# A nanobody against translation initiation factor IF-1

Target, IF-1 from Silvanigrellales (possibly just one domain of the protein): MSREDLLSVEGTVTNVFAGGKYSVSLKTGQTISAKISGRMRKFQISVIIGDKVTVGLSPYDVSHGLIISREKLSARGR

Starting nanobody (VHH): QVQLQESGGGLVQPGGSLRLSCAASGFTSSILIAGWFRQAPGKEREFVAASIWGESSTNYADSVKGRFTISTDNAKNTVYLQMNSLNSGDTAVYYCAAALQLRGSIPKPENYDYWGQGTQVTVSS

The site took in the target's helical residue D5, its strand residues L7, S8, V9, L26, Q30, I32 and L57, and its loop residues L6, K27, T28 and P59 through S63. Numbering runs sequentially along each chain, with no antibody scheme.

Every structure and binding effect described here was computed, not measured. Each round applied replacements to the reference, meaning the best binder up to that point. The first reference was the starting nanobody, which could not be placed on the target with confidence.

## The CDR2 and CDR3 loops

Round 1 made S57->T + G104->R, in CDR2 and CDR3, and the predicted binding call was a loss. Neither the reference nor the variant had a reliable pose, so contacts could not explain it. Arginine in place of glycine adds bulk and restricts the backbone, but its effect could not be separated from the threonine's.

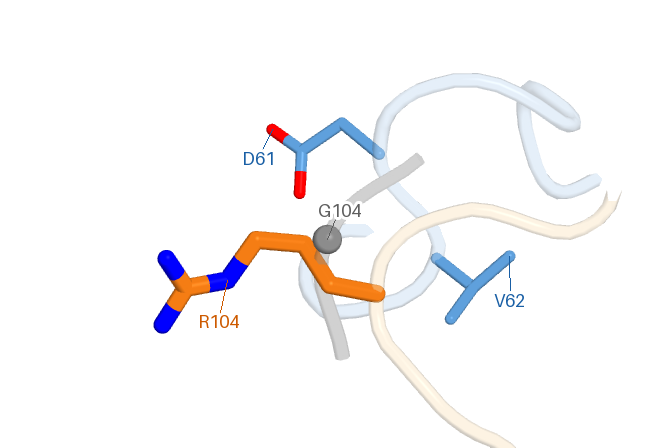
G104->R near target D61 and V62, with the old side chain in gray, the new one in orange and target residues in blue, as in all the close-ups. Here and below, any dashes link polar atoms that lie close in one sampled model; only those that persist from model to model count as bonds in the text.

Round 2 made R103->L + S105->L in CDR3, and binding was likely to be poorer. The pose stayed uncertain, leaving no contacts to compare. Making this stretch more hydrophobic was evidently not enough to settle it on the target.

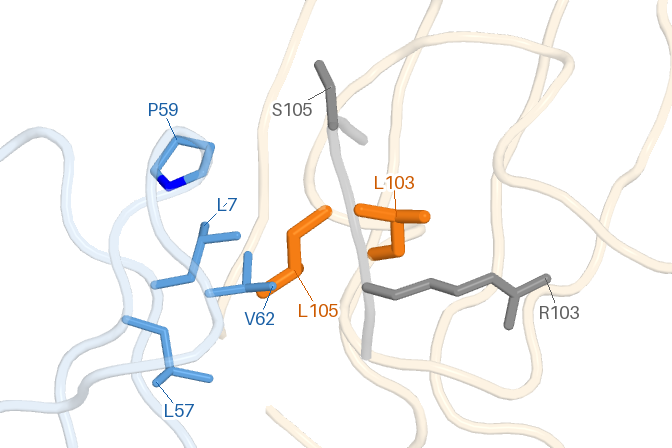
S105->L + R103->L, with the old binder laid onto the new pose, beside target L7, L57, P59 and V62.

With L102->D in round 3, predicted binding went down. This put a charge in place of a hydrophobic CDR3 side chain, although without a dependable pose the reason remained open. The starting nanobody was still the reference.

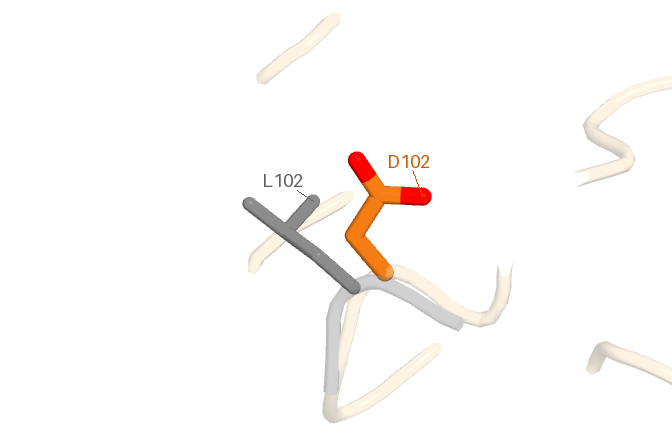
L102->D, with the old binder laid onto the new pose and no target residue close enough to draw.

## Contacts around target T28, Y60 and L7

With L32->Q + T58->R in round 4, the binder's modelled hold tightened, and the pair was carried forward. A credible pose now appeared. In CDR1, Q32 lay against target T28 and hydrogen-bonded to it, something a leucine side chain cannot do. In CDR2, R58 only grazed target L7. The contacts pointed to the glutamine as the more useful change, but neither was tried alone.

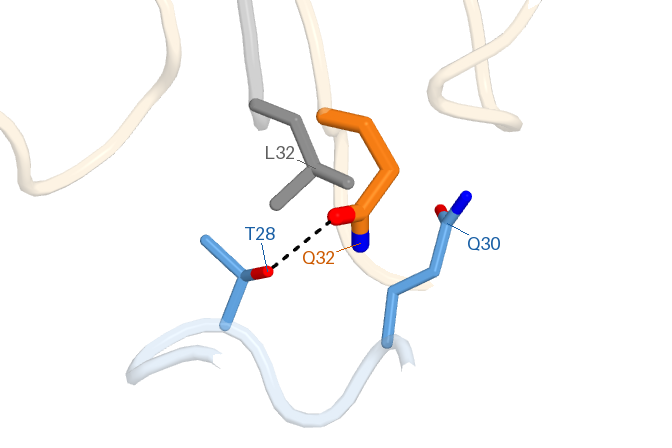
L32->Q beside target T28 and Q30.

Round 5 built P107->L from that reference, and it was predicted to be the stronger binder, so it was kept. Both proline and leucine rested on target Y60, and the contact changes lay elsewhere. Binder N59 gained a hydrogen bond to the backbone of target D5, binder S105 gained one to the backbone of target P59, and binder I106 settled against target L7. Binder E55 lost its bond to the backbone of target E10. Removing the proline ring may have let CDR3 seat itself better while keeping a nonpolar partner for the tyrosine.

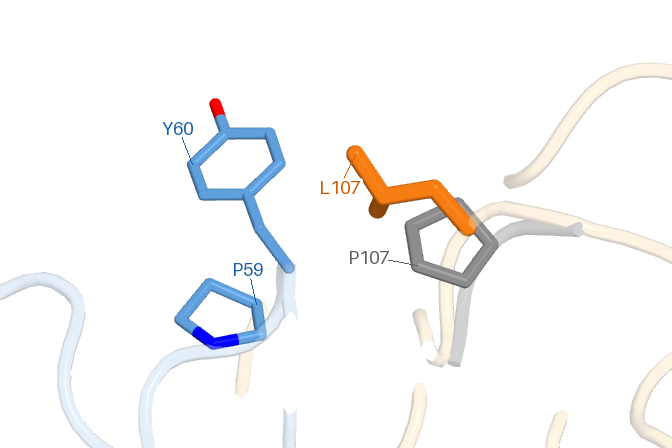
P107->L next to target P59 and Y60.

For E55->R + S105->P in round 6, the computed call was a large loss. Binder E55 had touched target V9 and formed a salt bridge with target K27, while S105 had bonded to the target's P59 backbone and leaned on its Y60. The variant had no reliable pose. Arginine would bring a positive charge toward the lysine, and proline would remove the serine hydroxyl and stiffen the loop. Either could have been responsible.

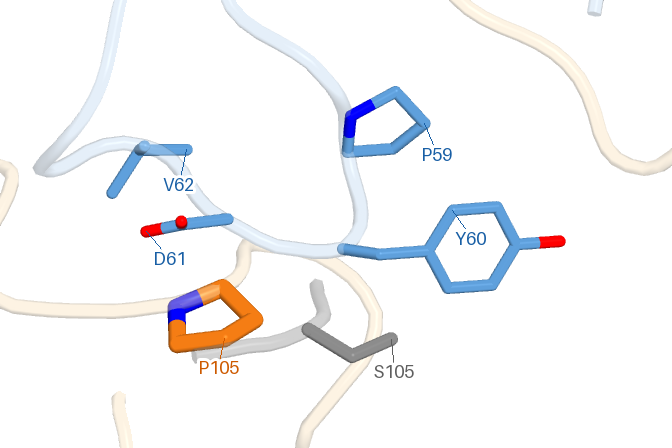
S105->P beside target P59, Y60, D61 and V62.

Round 7 made R58->T + I106->V, and binding was expected to be better, making this the reference. The restored T58 brushed target L7 just as arginine had, so the round 4 arginine was dispensable here. V106 kept isoleucine's packing on target L7 and P59 and its backbone hydrogen bond with P59, but no longer reached target V62. Binder Q32 gained contact with target Q30. The smaller side chain may have eased the fit, though the credit could not be divided.

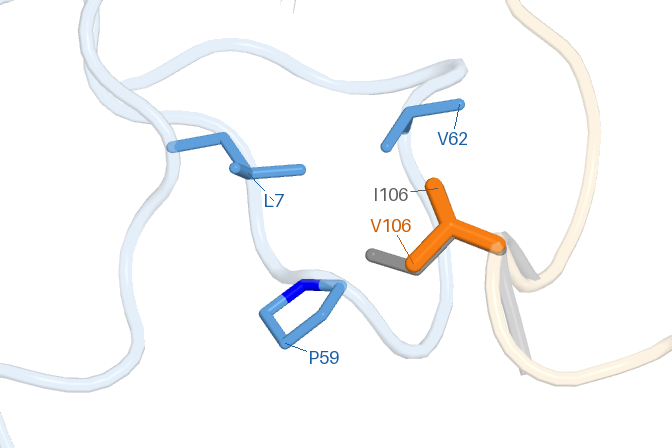
I106->V among target L7, P59 and V62.

## The patch around target L7, L57 and V62

With S57->T + R103->S in round 8, predicted binding fell. Binder S57 had packed against target L7 and S8 and hydrogen-bonded to the S8 backbone. Threonine kept the S8 interactions but lost L7. Binder position 103 was only marginally in touch with target V62 and S63, as either arginine or serine. The lost packing was one possible cause, but the arginine could also have mattered.

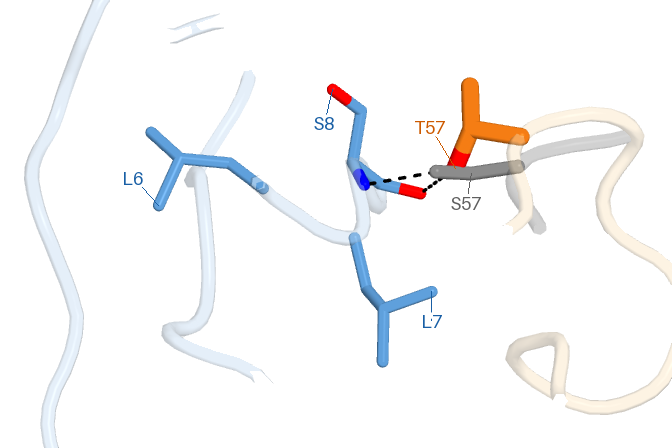
S57->T alongside target L6, L7 and S8.

With R103->H + V106->G in round 9, the modelled hold loosened sharply. R103 had barely reached the target, whereas V106 had sat on target L7 and P59, and the variant could no longer be placed confidently. Glycine leaves no side chain to cover those nonpolar residues, which made it the likelier culprit of the pair.

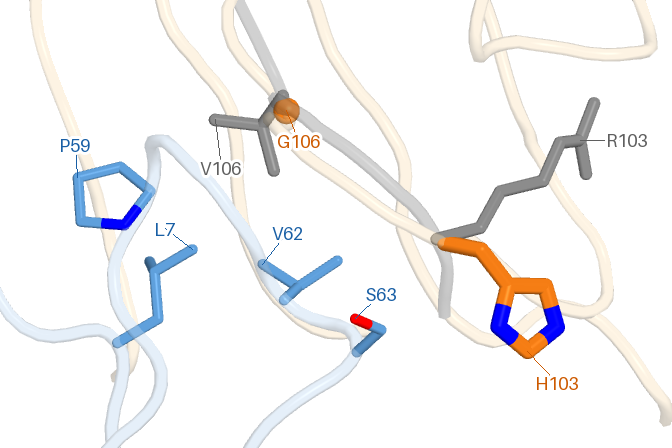
R103->H + V106->G, with the variant laid onto the earlier pose, near target L7, P59, V62 and S63.

Round 10 built V106->D alone, and it was predicted to be a much weaker binder. Valine's packing and backbone bond again gave way to an uncertain pose. Aspartate is close to valine in size, so the likely problem was the cost of pulling a charge out of water and against leucine and proline. Together with the glycine variant, this suggested that position 106 needed a hydrophobic side chain.

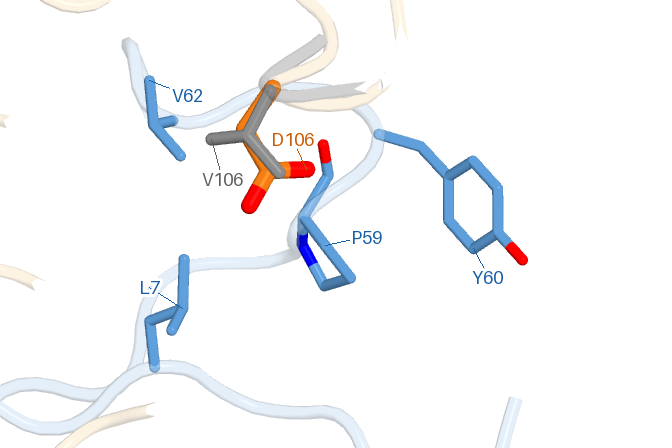
V106->D, with the variant laid onto the earlier pose, near target L7, P59, Y60 and V62.

For L102->I in round 11, the predicted call was a large loss. Leucine had packed on target L57 and V62. Isoleucine kept V62 but lost L57, instead touching target Q30 and bonding to it through the binder backbone. Binder G104 gained a backbone bond to target S63, while binder Q32 lost its contact with Q30. Isoleucine branches nearer the backbone, so it probably could not reach into the hydrophobic patch as leucine did, and the new hydrogen bonds did not compensate. A need for leucine's shape and nonpolar character would also fit the aspartate result in round 3.

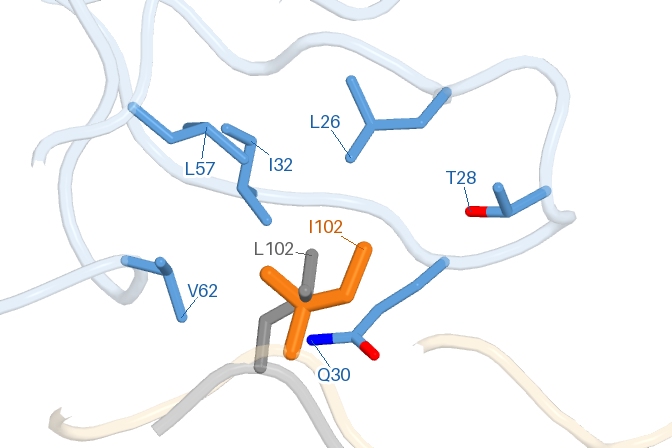
L102->I among target L26, T28, Q30, I32, L57 and V62.

## Along the target backbone at T28, S8 and V62

Round 12 made Q32->K + S57->T, and binding was likely to be far poorer. Glutamine had hydrogen-bonded to both the side chain and the backbone of target T28 and had packed on target Q30. Lysine merely rested on T28, and binder L102 also lost target L57. This time T57 retained all of serine's contacts. That cast suspicion on the lysine, which lacks an amide's ability to both donate and accept hydrogen bonds, although the threonine was not cleared.

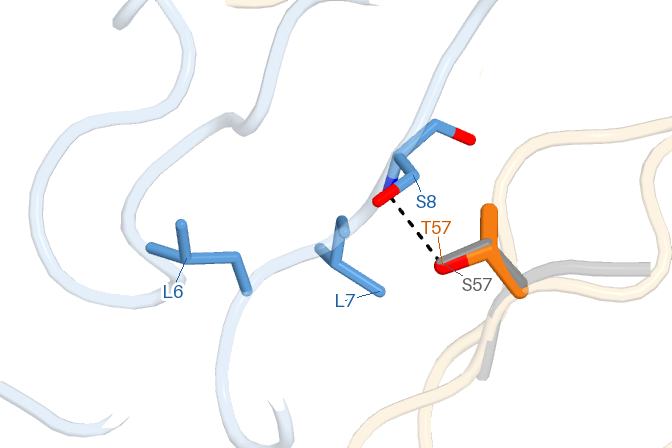
S57->T next to target L6, L7 and S8.

With T58->L in round 13, computed binding went down. Both residues only skimmed target L7, so the contacts did not explain the drop. The larger hydrophobic side chain found no extra packing.

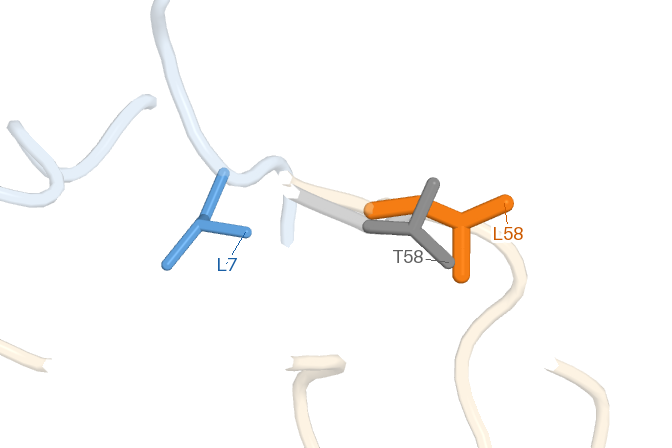
T58->L near target L7.

With G104->P in round 14, the predicted hold loosened greatly. Glycine had made a backbone-to-backbone hydrogen bond with target V62, and the proline variant had no trustworthy pose. Proline lacks a backbone NH and cannot adopt many of the angles open to glycine. The loop probably needed a small, flexible residue here, which was also consistent with the arginine-containing variant of round 1.

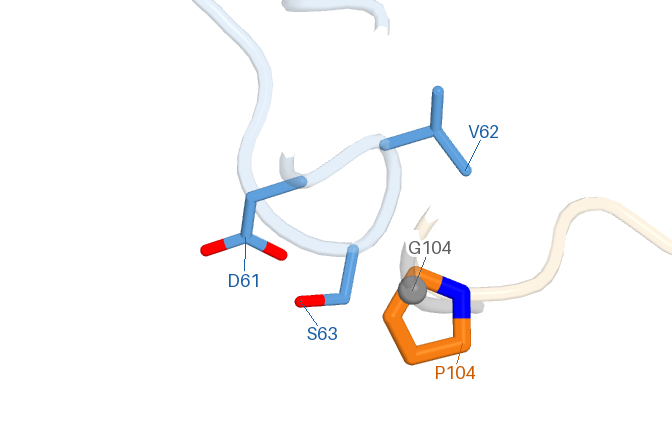
G104->P beside target D61, V62 and S63.

Round 15 built I33->V + S57->D, which was predicted to be a much weaker binder. Binder I33, in CDR1, had lightly touched target V62, and binder S57 had lain along target L7 and S8, bonded to the S8 backbone. No confident pose survived. Aspartate would crowd a charge against that strand and could not donate a hydrogen bond as serine can. The shorter valine might also have weakened support for the loops.

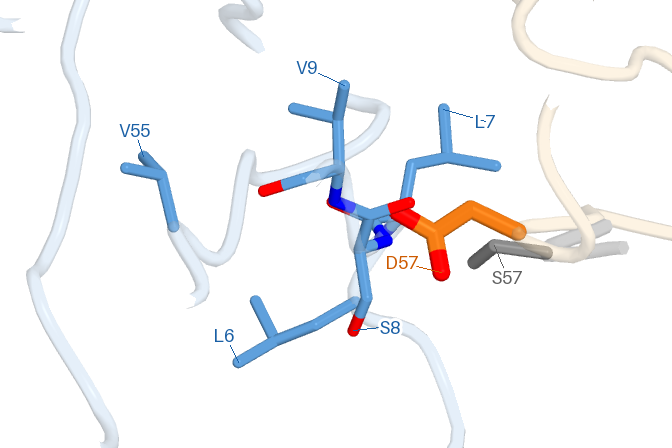
S57->D, with the variant laid onto the earlier pose, near target L6, L7, S8, V9 and V55.

## The rim at target Q30 and Y60

For A99->I + Q101->R in round 16, the predicted call was a gain, and both CDR3 replacements entered the reference. Position 99 made no steady target contact before or after, and position 101 only grazed target Q30 in either form. Binder E55 even lost its packing on target V9. The contacts therefore did not account for the gain. Isoleucine might have braced the loop from within, but that was conjecture.

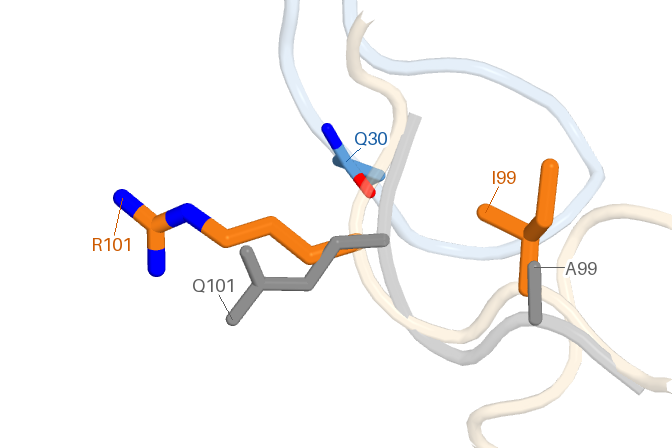
Q101->R + A99->I, with target Q30.

Round 17 made S105->W, and binding was expected to be far poorer. Tryptophan still packed on target Y60, but serine's hydrogen bond to the target P59 backbone disappeared, and binder V106 lost target L7. The big ring probably displaced its neighbor as well as removing a useful hydroxyl. The leucine and proline tried here in paired replacements also lacked that hydroxyl.

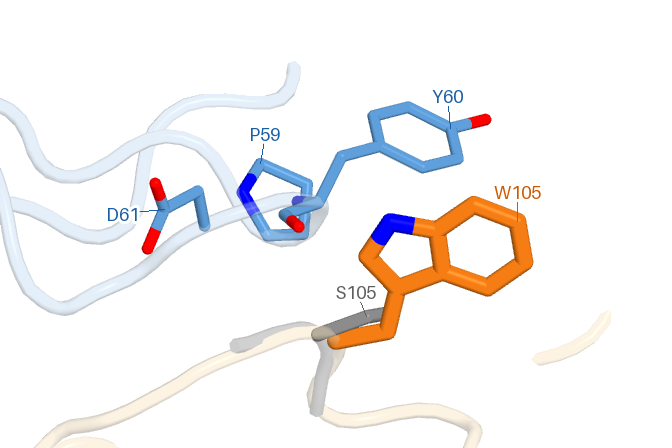
S105->W beside target P59, Y60 and D61.

With Q32->V + L107->R in round 18, predicted binding dropped. Valine still touched target T28 but gave up glutamine's hydrogen bonds and its contact with target Q30. Arginine packed on target Y60 as leucine had. The visible damage was thus at binder position 32, in line with the leucine and lysine versions, though arginine may have contributed.

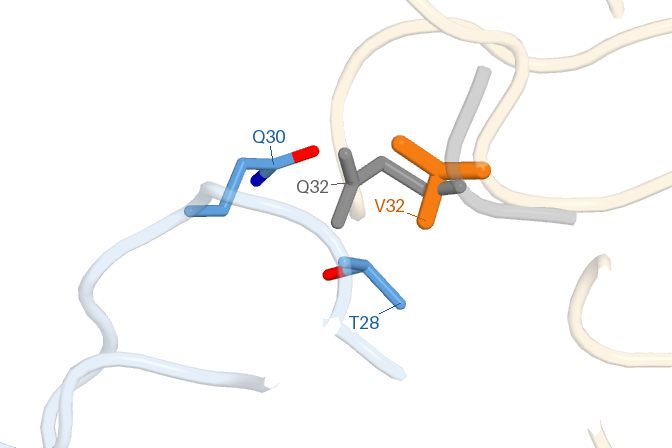
Q32->V next to target T28 and Q30.

## The whole interface

The best design overall was the round 16 variant: QVQLQESGGGLVQPGGSLRLSCAASGFTSSIQIAGWFRQAPGKEREFVAASIWGESSTNYADSVKGRFTISTDNAKNTVYLQMNSLNSGDTAVYYCAAILRLRGSVLKPENYDYWGQGTQVTVSS

It differed from the start by L32->Q + A99->I + Q101->R + I106->V + P107->L. It was predicted to bind far better than the starting nanobody, with moderate confidence in the modelled interface.

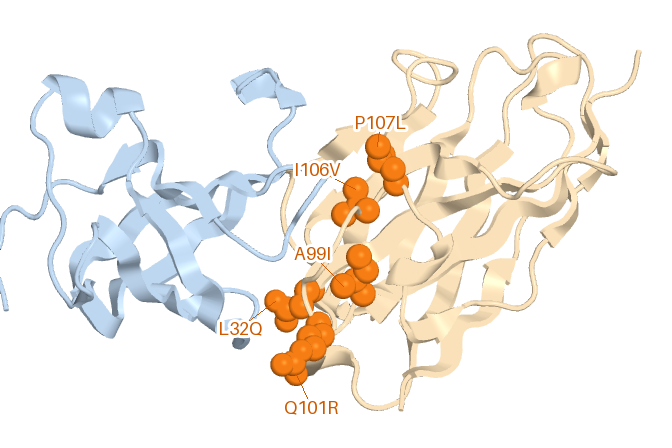
The final complex, with the target in pale blue, the binder in pale orange and side chains that differ from the start as orange spheres.

The predictions favored a binder that covered the target's hydrophobic residues with closely fitted side chains. Binder L102 lay on target L57 and V62 and also contacted Q30, while binder V106 covered target L7 and P59. Leucine was preferred at 102, and a compact hydrophobic residue at 106. Binder L107 suited target Y60 better than proline did. Binder I33 on target V62 and binder I52 on target L7 and V9 completed the packing, though neither was tested alone.

Around that core, the models favored hydrogen bonds to exposed target backbone. These came from the binder's Q32 amide at target T28, its small S57 and S105 hydroxyls at target S8 and P59, and its N59 at target D5. The binder's own backbone at G104 and V106 paired with target V62 and P59, and its acidic E55 met target K27.

The clearest things to avoid, according to the predictions, were aspartate at binder position 102 or 106, isoleucine at 102, proline at 104, tryptophan at 105 and leucine at 58. Replacing Q32, E55 or S57 also looked unfavorable, but that evidence came only from paired replacements.